Designing an antibody Fv against SpoVG

The binder covered a mixed surface of the putative septation protein SpoVG: a stretch of strands, the charged loops around them and one side of a helix. Every effect on binding reported here came from a calculation rather than an experiment, as did every structure.

Target sequence: MEITKIEIRPMQNEGNLKAFCSVIFDNVFIVHSVKVIEGRNGLFVAMPSRKENNGEFRDIAHPIDNSFRLSLEEQVLHRYQEEIGHSHNGLSAHIITEDVKI

Starting Fv: VH: QVQLVQSGAEVKKPGASVKVSCKASGYTFTEFYIHWVRQAPGQRLEWMGWINPDDGGTKYSQKFQGRVTITRDTSASTAYMELSSLRSEDTAVYYCAGTLGYESATGAFAYWGQGTLVTVSS VL: DIQMTQSPSTLSASVGDRVTITCRASQSIYFRLAWYQQKPGKAPKLLIYDAFRLDSGVPSRFSGSGSGTEFTLTISSLQPDDFATYYCQQALSSPYTFGQGTKVEIK

The predicted pose of the binder on its target:
């Protein structure tokens, strides 16, 4: 399964939610409402969720394979950085993530 | 800087009630659920319930259903946990806790109050 | 409810040792597992979330692995500050349940 397109819609600077994203898999399946969020440990990707009757949130779509989860996050965050104007790829988040400095 | 500051230790008799407060600072109080977790001496941590400070909605562990009430005061950025009909086995340290971030990101507790010892003795 | 079982319950080790603690869930929690360190009289401290991600300020000698029902916490070279009790916790759904703990003691 390959990610074939990522659409980024950056938010106007409030709170921790930085962007909404849509992710297209194998050119045949789209997942909407993927989010880029600023957490205490940096940017991360949240999958779309639904608030259930008991008030808890549950992801409605998510990776079940750990390596795919990491790849999805890396690709979404890379596209986010490109969209907000950080287009010089030599020092991208991919390089930092691969180094496992933290 | 997120902080959760709890009220002080309490000594209670069996059958009484206790209300523990948890004052939040360093973030927008209504953005994240507040959880309550207790730990009896030498025992594992035990989740009691949560409150959504935005709408006041709650969920309780079935073990404490009927005895626990979690509330909040948004103007004071404070959550409260009240446990009624206390028994000696309710002697524990009671913690309030917050999650890492956005509502669906994790169920992991990144922020913890300092704990409130509640001692139930006759 | 999802039961969490840790092993061992107590572990004796020396400074510099490699320490491994395991945690098993009674059903799949995917990667929704957290690890905590707790010292006497203190609140728990989050070490790892989502099975392998280090929380801010946690030393790189800590690492986590696993998915589904089996998880491990590893301390690559035990330091004096690491003598504590460690808990795993499933973060998938309420009631959020914890393991019974693993006390790491000086040998």
């Amino acid at each position: 399964m390959e990610i074939t397109k990522i659409e980024i819609r950056p938010m106007q600077n409030e709170g921790n939610l930085k962007a909404f994203c849509s992710v297209i898999f194998d050119n045949v399946f789209i997942v909407h409402s993927v989010k880029v969020i600023e957490g205490r440990n940096g940017l991360f990707v949240a999958m779309p969720s639904r608030k259930e009757n008991n008030g808890e949130f549950r992801d409605i779509a998510h990776p079940i394979d750990n390596s795919f989860r990491l790849s999805l996050e890396e690709q979404v965050l890379h596209r986010y950085q490109e969209e907000i104007g950080h287009s010089h790829n030599g020092l991208s988040a991919h390089i930092i993530t691969e180094d496992v400095k933290i | 800087q997120v902080q959760l500051v709890q009220s002080g230790a309490e000594v209670k008799k069996p059958g009484a009630s206790v209300k523990v407060s948890c004052k939040a600072s360093g973030y927008t109080f209504t953005e994240f659920y507040i959880h309550w977790v207790r730990q009896a001496p030498g025992q594992r941590l035990e989740w009691m319930g949560w409150i959504n400070p935005d709408d006041g909605g709650t969920k309780y562990s079935q073990k404490f259903q009927g005895r626990v009430t979690i509330t909040r005061d948004t103007s004071a950025s404070t959550a409260y946990m009240e446990l009624s009909s206390l028994r000696s086995e309710d002697t524990a340290v009671y913690y309030c806790a917050g999650t890492l971030g956005y509502e669906s990101a994790t169920g992991a507790f990144a922020y913890w109050g300092q704990g409130t010892l509640v001692t139930v003795s006759s | 409810d999802i039961q969490m079982t840790q092993s061992p319950s107590t572990l004796s080790a020396s400074v510099g040792d490699r320490v491994t603690i395991t945690c098993r869930a009674s059903q799949s929690i995917y990667f929704r597992l957290a690890w905590y360190q707790q010292k006497p009289g203190k609140a728990p401290k989050l070490l790892i979330y989502d099975a392998f991600r280090l929380d801010s300020g946690v030393p790189s000698r800590f690492s986590g692995s696993g998915s589904g029902t089996e998880f491990t916490l590893t301390i690559s070279s035990l330091q004096p500050d690491d003598f504590a009790t460690y808990y795993c916790q499933q973060a998938l759904s309420s009631p959020y349940t914890f393991g019974q703990g693993t006390k790491v003691e000086i040998k």

Numbering runs sequentially along each chain, and residues not marked heavy or light are the target's. At the start, heavy Y33, W50 and K59 gathered around G55 and E56, while heavy CDR-H3 lay against K35, I37 and R40. The light chain spanned H62, I64 and the helix, and formed salt bridges to R40, D59 and E73. Each design was compared with its parent, the best design up to that point.

Heavy Y102L and heavy E103W together brought a large loss in predicted binding. Heavy Y102 had packed against K35 and I37 on a strand, whereas heavy E103 had only grazed S49. The variant could not be placed reliably, so whether the smaller leucine or the bulky tryptophan was at fault remained open.

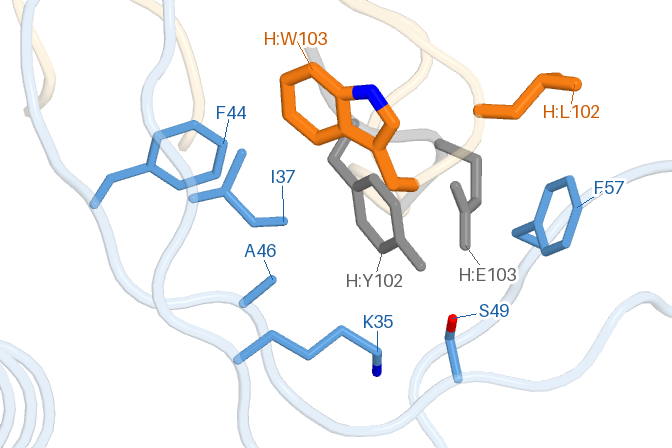
Heavy Y102L and E103W near target K35, I37, S49 and F57, with old side chains gray, new ones orange and target residues blue. These views use one predicted model apiece and draw its polar contacts as dashes; some don't hold up in repeat predictions, and the text doesn't count them.

For heavy Y102R with light Y96R, the computed verdict was a loss. Light Y96 had sat at the edge of E56, where arginine might have found a partner, but arginine at heavy 102 would have faced the like charge of K35. That repulsion was only a possibility, since no dependable pose emerged.

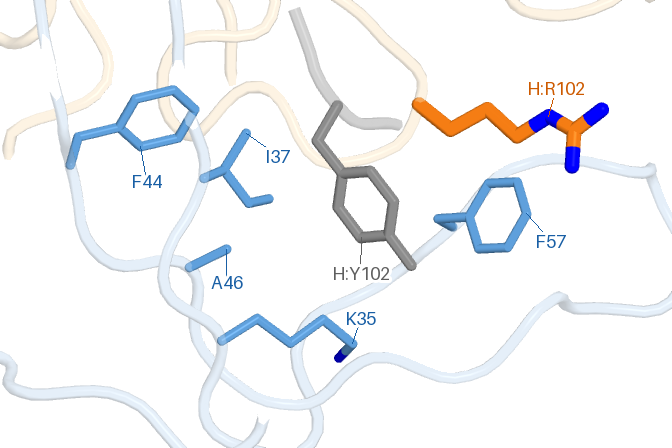
Heavy Y102R laid onto the parent's pose, near target K35, I37 and F44.

With heavy F109L and light Y96L, the modelled interaction was badly undermined. Heavy F109 had made no persistent target contact and light Y96 only a marginal one, so the contacts did not explain the result, and the new pose was uncertain. Such aromatics often pack between the heavy and light domains, and may have been supporting the loops.

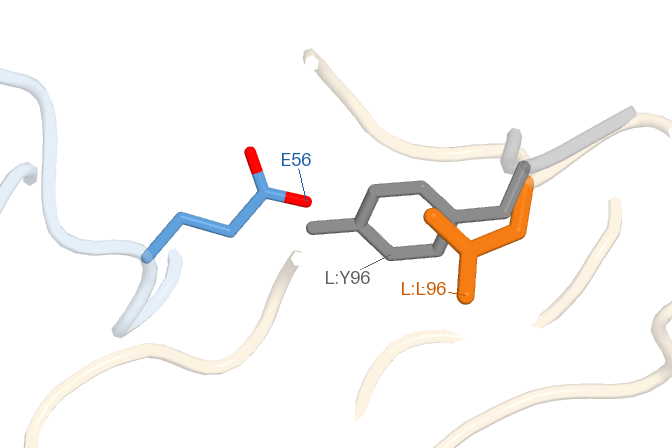
Light Y96L beside target E56.

The next design combined light F31Q and light R53L, and its predicted affinity was lower than the parent's. Light F31 had packed on R69 in the helix, and light R53 had paired with E73 despite lying near the positive R69. No trustworthy pose was found, but losing the ring and the salt bridge plausibly outweighed any relief from repulsion.

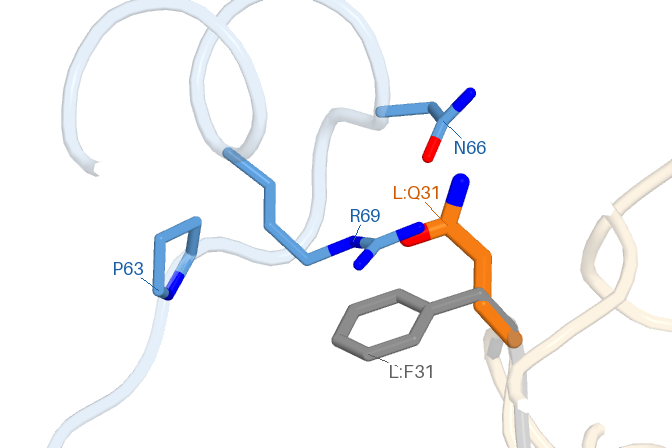
Light F31Q laid onto the parent's pose, near target P63, N66 and R69.

With heavy S104I and light F31Y, the expected affinity rose. The serine in CDR-H3 had barely reached F57, while the isoleucine packed on F44, a natural partner for a branched hydrophobe. The tyrosine in CDR-L1 kept the packing on R69 and added a hydrogen bond to D59, and heavy E31 picked up one to N16. Either substitution could have helped, and both were carried forward.

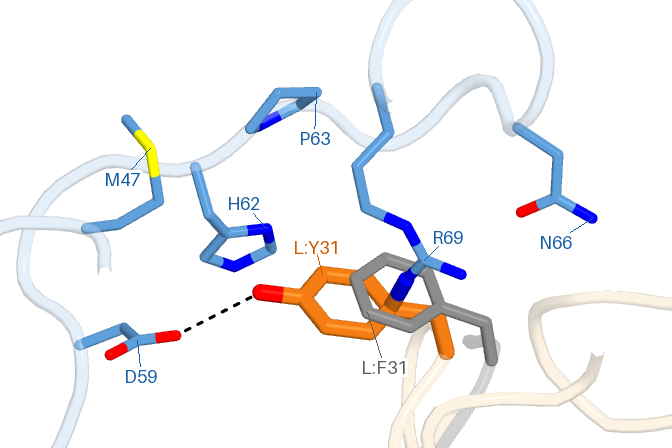
Light F31Y among target D59, H62 and R69.

According to the model, light A51T with light S93D likely enhanced binding. Light 51 went from no steady contact to brushing R69. Light S93 had only skirted E56, and the aspartate formed a salt bridge with R58, apparently worth the cost of sitting near the acidic E56. Elsewhere, heavy E103 engaged S49 and F57 and heavy Y111 hydrogen-bonded to R40, while heavy E31, D55 and L100 lost their hold on N16, K51 and R40, respectively. This became the parent.

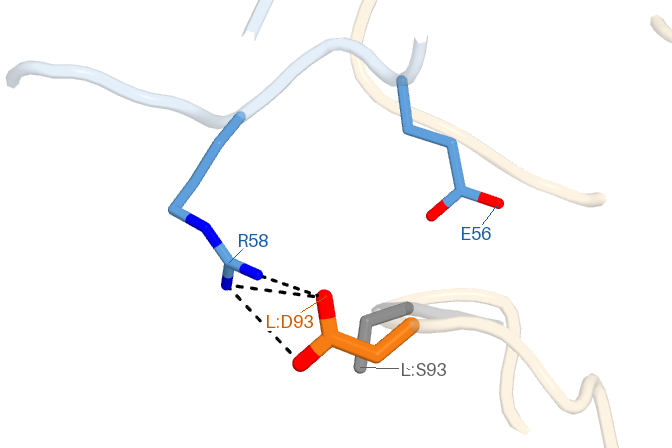
Light S93D beside target E56 and R58.

The consequence of heavy N52D and heavy Y102P was a loss in predicted complex formation. Heavy N52 had hardly touched K51; the aspartate formed a salt bridge to it, as did heavy D55 again. But where the tyrosine had by now covered N16, I37 and G39, proline reached only N16, and the hydrogen bond from heavy Y111 to R40 disappeared. The new charge pairing seemed not to repay what was given up.

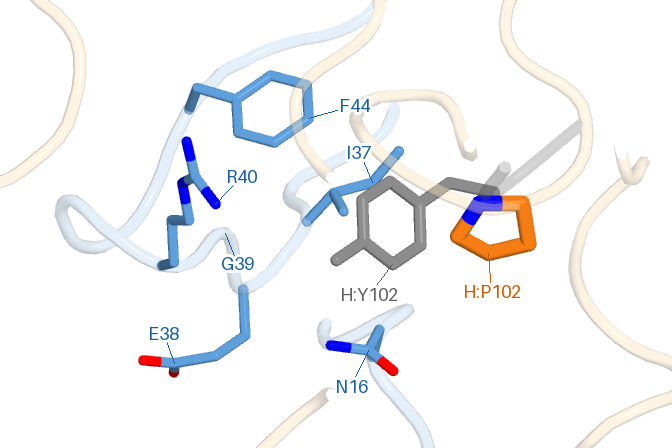
Heavy Y102P near target N16, I37, G39 and R40.

For heavy W50V with light R53K, the calculation returned a large loss. Heavy W50 had lain across N54, G55 and E56 and hydrogen-bonded to E56, which a small valine could hardly reproduce. Lysine kept the charge that light R53 had offered E73, making the tryptophan the likelier culprit, though the substitutions were not separated and the pose was unresolved.

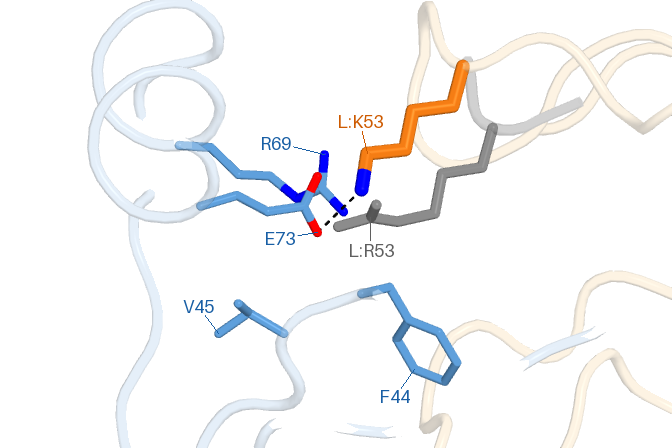
Light R53K near target R69 and E73.

Heavy A105P and heavy T106F weakened the modelled interaction. The alanine had packed on F57 and R58, and the proline kept neither contact. Phenylalanine reached E56 and F57, where threonine had made no steady contact, but heavy I104 left F44 and heavy E103 moved from S49 and F57 to G39 and F44. This suggested a rearrangement of CDR-H3 that cost more than the new ring supplied.

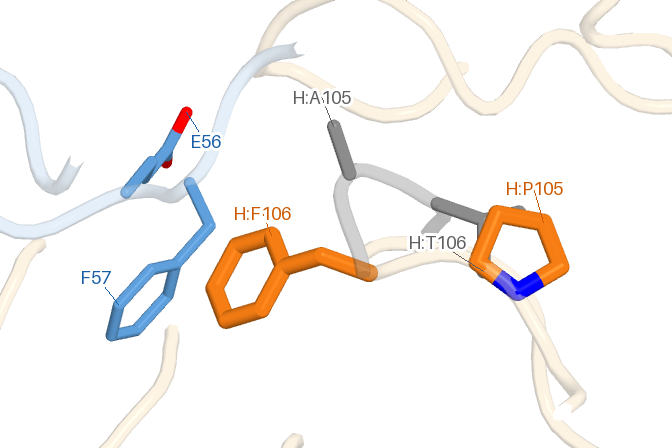
Heavy A105P and T106F near target E56 and F57, with the parent laid onto the new pose.

Then came light F52P with light R53H, which lowered the predicted affinity. Light F52 had packed on both R69 and L70, and proline retained only L70. Histidine hydrogen-bonded to R69 and E73 but gave up the salt bridge. Although some contacts appeared elsewhere, heavy I104 again left F44. The helix seemed better served by the larger ring and full charge.

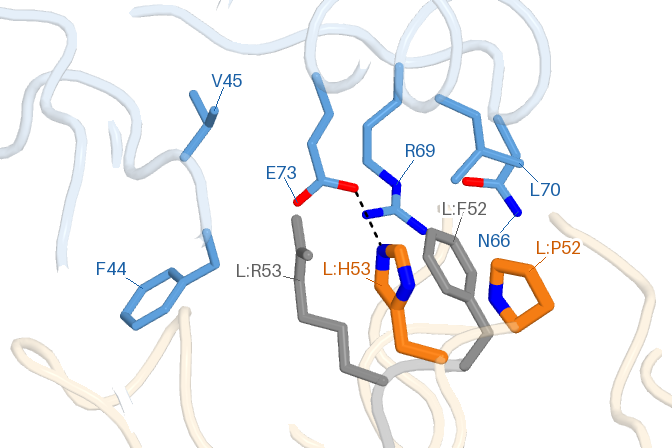
Light F52P and R53H against target R69, L70 and E73.

With heavy Y33D and light S94N, the computed affinity fell sharply. Heavy Y33 had packed on G55 and hydrogen-bonded to its backbone, and light S94 had hydrogen-bonded to E56. The variant had no convincing placement. Glycine leaves its backbone open to a flat ring, and a short carboxylate was probably a poor replacement.

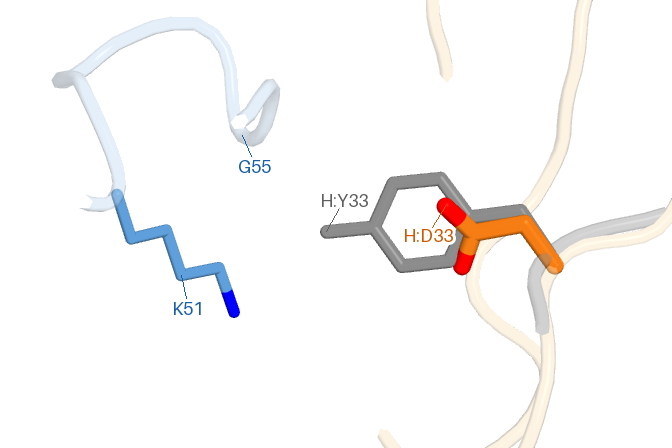
Heavy Y33D laid onto the parent's pose, near target K51 and G55.

The model indicated that heavy Y33E with light S94V likely diminished binding greatly. Glutamate offered more reach than aspartate but still no ring for G55, and valine could not hydrogen-bond to E56. Again the pose was unsettled. Since both designs altered both positions, the damage could not be assigned to one.

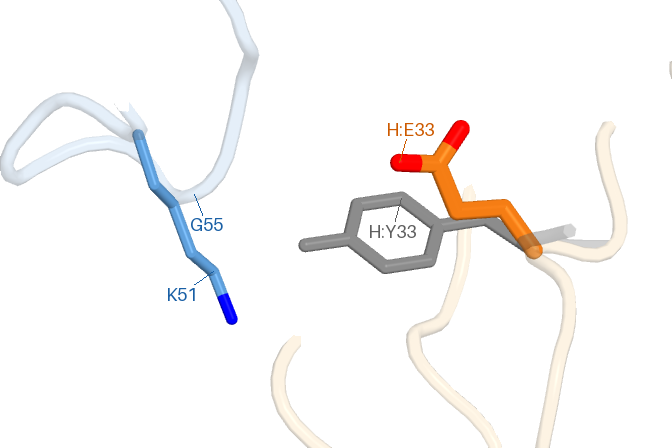
Heavy Y33E laid onto the parent's pose, near target K51 and G55.

Heavy G57L, heavy Y102P and heavy T106W together produced a gain in predicted binding, and the pose shifted. Heavy 106, previously without steady contact, now spread its indole over S49, F57, R58 and D59. The leucine just reached N53, N54 and G55, which the glycine had not, and the proline traded the tyrosine's packing for a glancing contact with F57. Heavy Y33, K59 and L100 gained packing on F57, E56 and R40, respectively, while heavy A105 left F57. The tryptophan was the most plausible contributor, though it was not isolated. Proline at heavy 102 had earlier been part of a loss, so its effect may have depended on its neighbors. All three were kept.

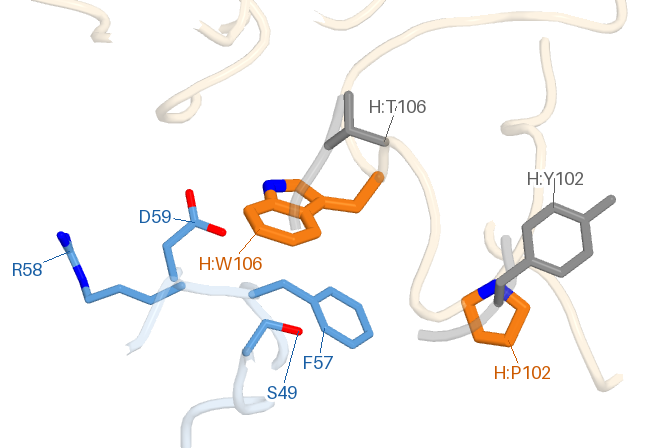
Heavy Y102P and T106W near target S49, F57, R58 and D59, with the parent laid onto the new pose.

For heavy A105S with light Y30F, the computed verdict was a gain. Heavy 105 made no steady contact before or after, and light 30 kept H62 but lost I64. Heavy P102 settled onto F57 and heavy E103 onto K35, while light Y31 and F52 lost packing on D59 and V100. The substituted residues' own contacts did not explain the improvement, which may have come from a small adjustment of CDR-H3. This design became the parent.

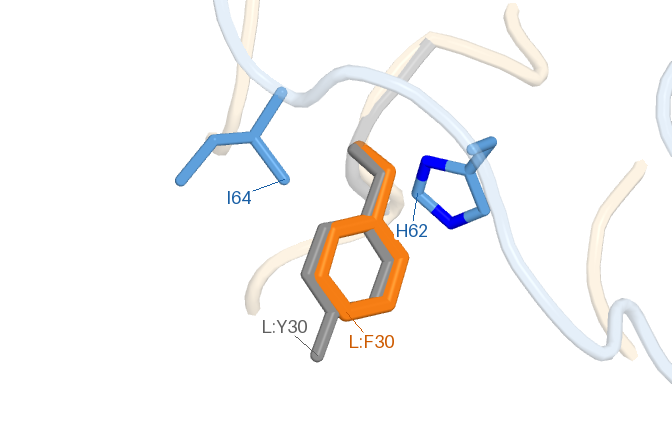
Light Y30F beside target H62 and I64.

Light D55T and light D93W severely undercut the predicted interaction. Light D55 had packed and formed a salt bridge with R40, whereas threonine merely brushed N41. Tryptophan packed on R58 but could not replace the salt bridge of light D93. Heavy L100 and Y111 also let go of R40, suggesting that the acid had helped hold that arginine in place.

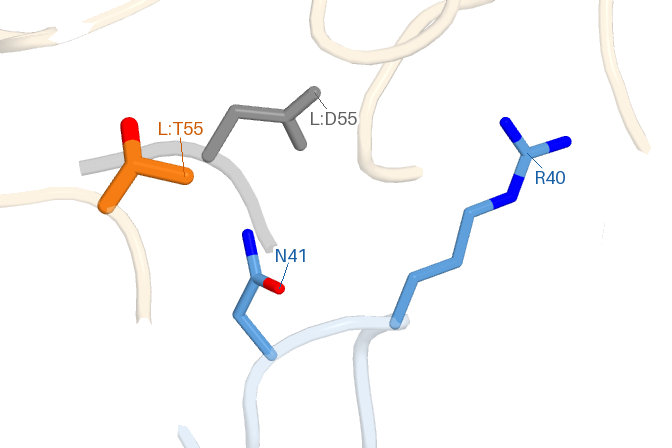
Light D55T near target R40 and N41.

The best design overall carried heavy G57L, Y102P, S104I, A105S and T106W, with light Y30F, F31Y, A51T and S93D. Its predicted binding was far better than that of the start, with moderate confidence in the modelled interface.

Final Fv: VH: QVQLVQSGAEVKKPGASVKVSCKASGYTFTEFYIHWVRQAPGQRLEWMGWINPDDGLTKYSQKFQGRVTITRDTSASTAYMELSSLRSEDTAVYYCAGTLGPEISWGAFAYWGQGTLVTVSS VL: DIQMTQSPSTLSASVGDRVTITCRASQSIFYRLAWYQQKPGKAPKLLIYDTFRLDSGVPSRFSGSGSGTEFTLTISSLQPDDFATYYCQQALDSPYTFGQGTKVEIK

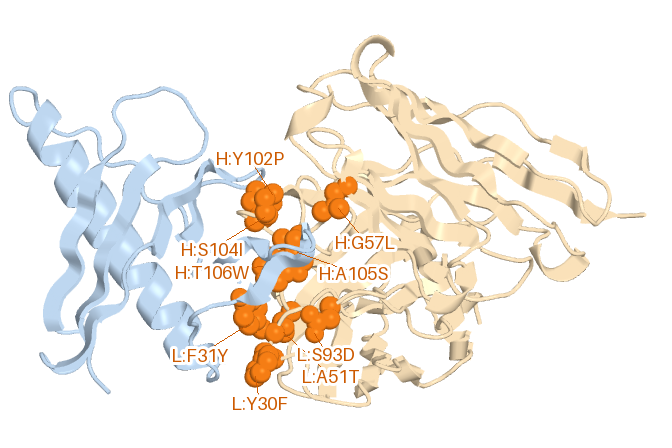
The final complex, with the target pale blue, the binder pale orange and side chains that differ from the start as orange spheres.

With the caveat that substitutions always came in groups, the predictions favored aromatic cover and matched charges. Around G55 and E56, they favored the rings of heavy Y33 and W50, supported by heavy K59 and the hydroxyls of light S94 and Y96. On the strands, they favored a branched hydrophobe at heavy 104 for I37 and F44, tryptophan at heavy 106 across S49 and F57 to D59, and an acid at heavy 103 for K35. H62 and the helix suited aromatics at light 30, 31 and 52. R40 and R58 were best met by acids at light 55 and 93, and D59 and E73 by arginines at light 32 and 53. The changes to avoid, by these predictions, were shrinking the rings at heavy 33 and 50 or light 52, trading those salt bridges for neutral contacts, and replacing aromatics such as heavy F109 and light Y96 merely because they touched little of the target.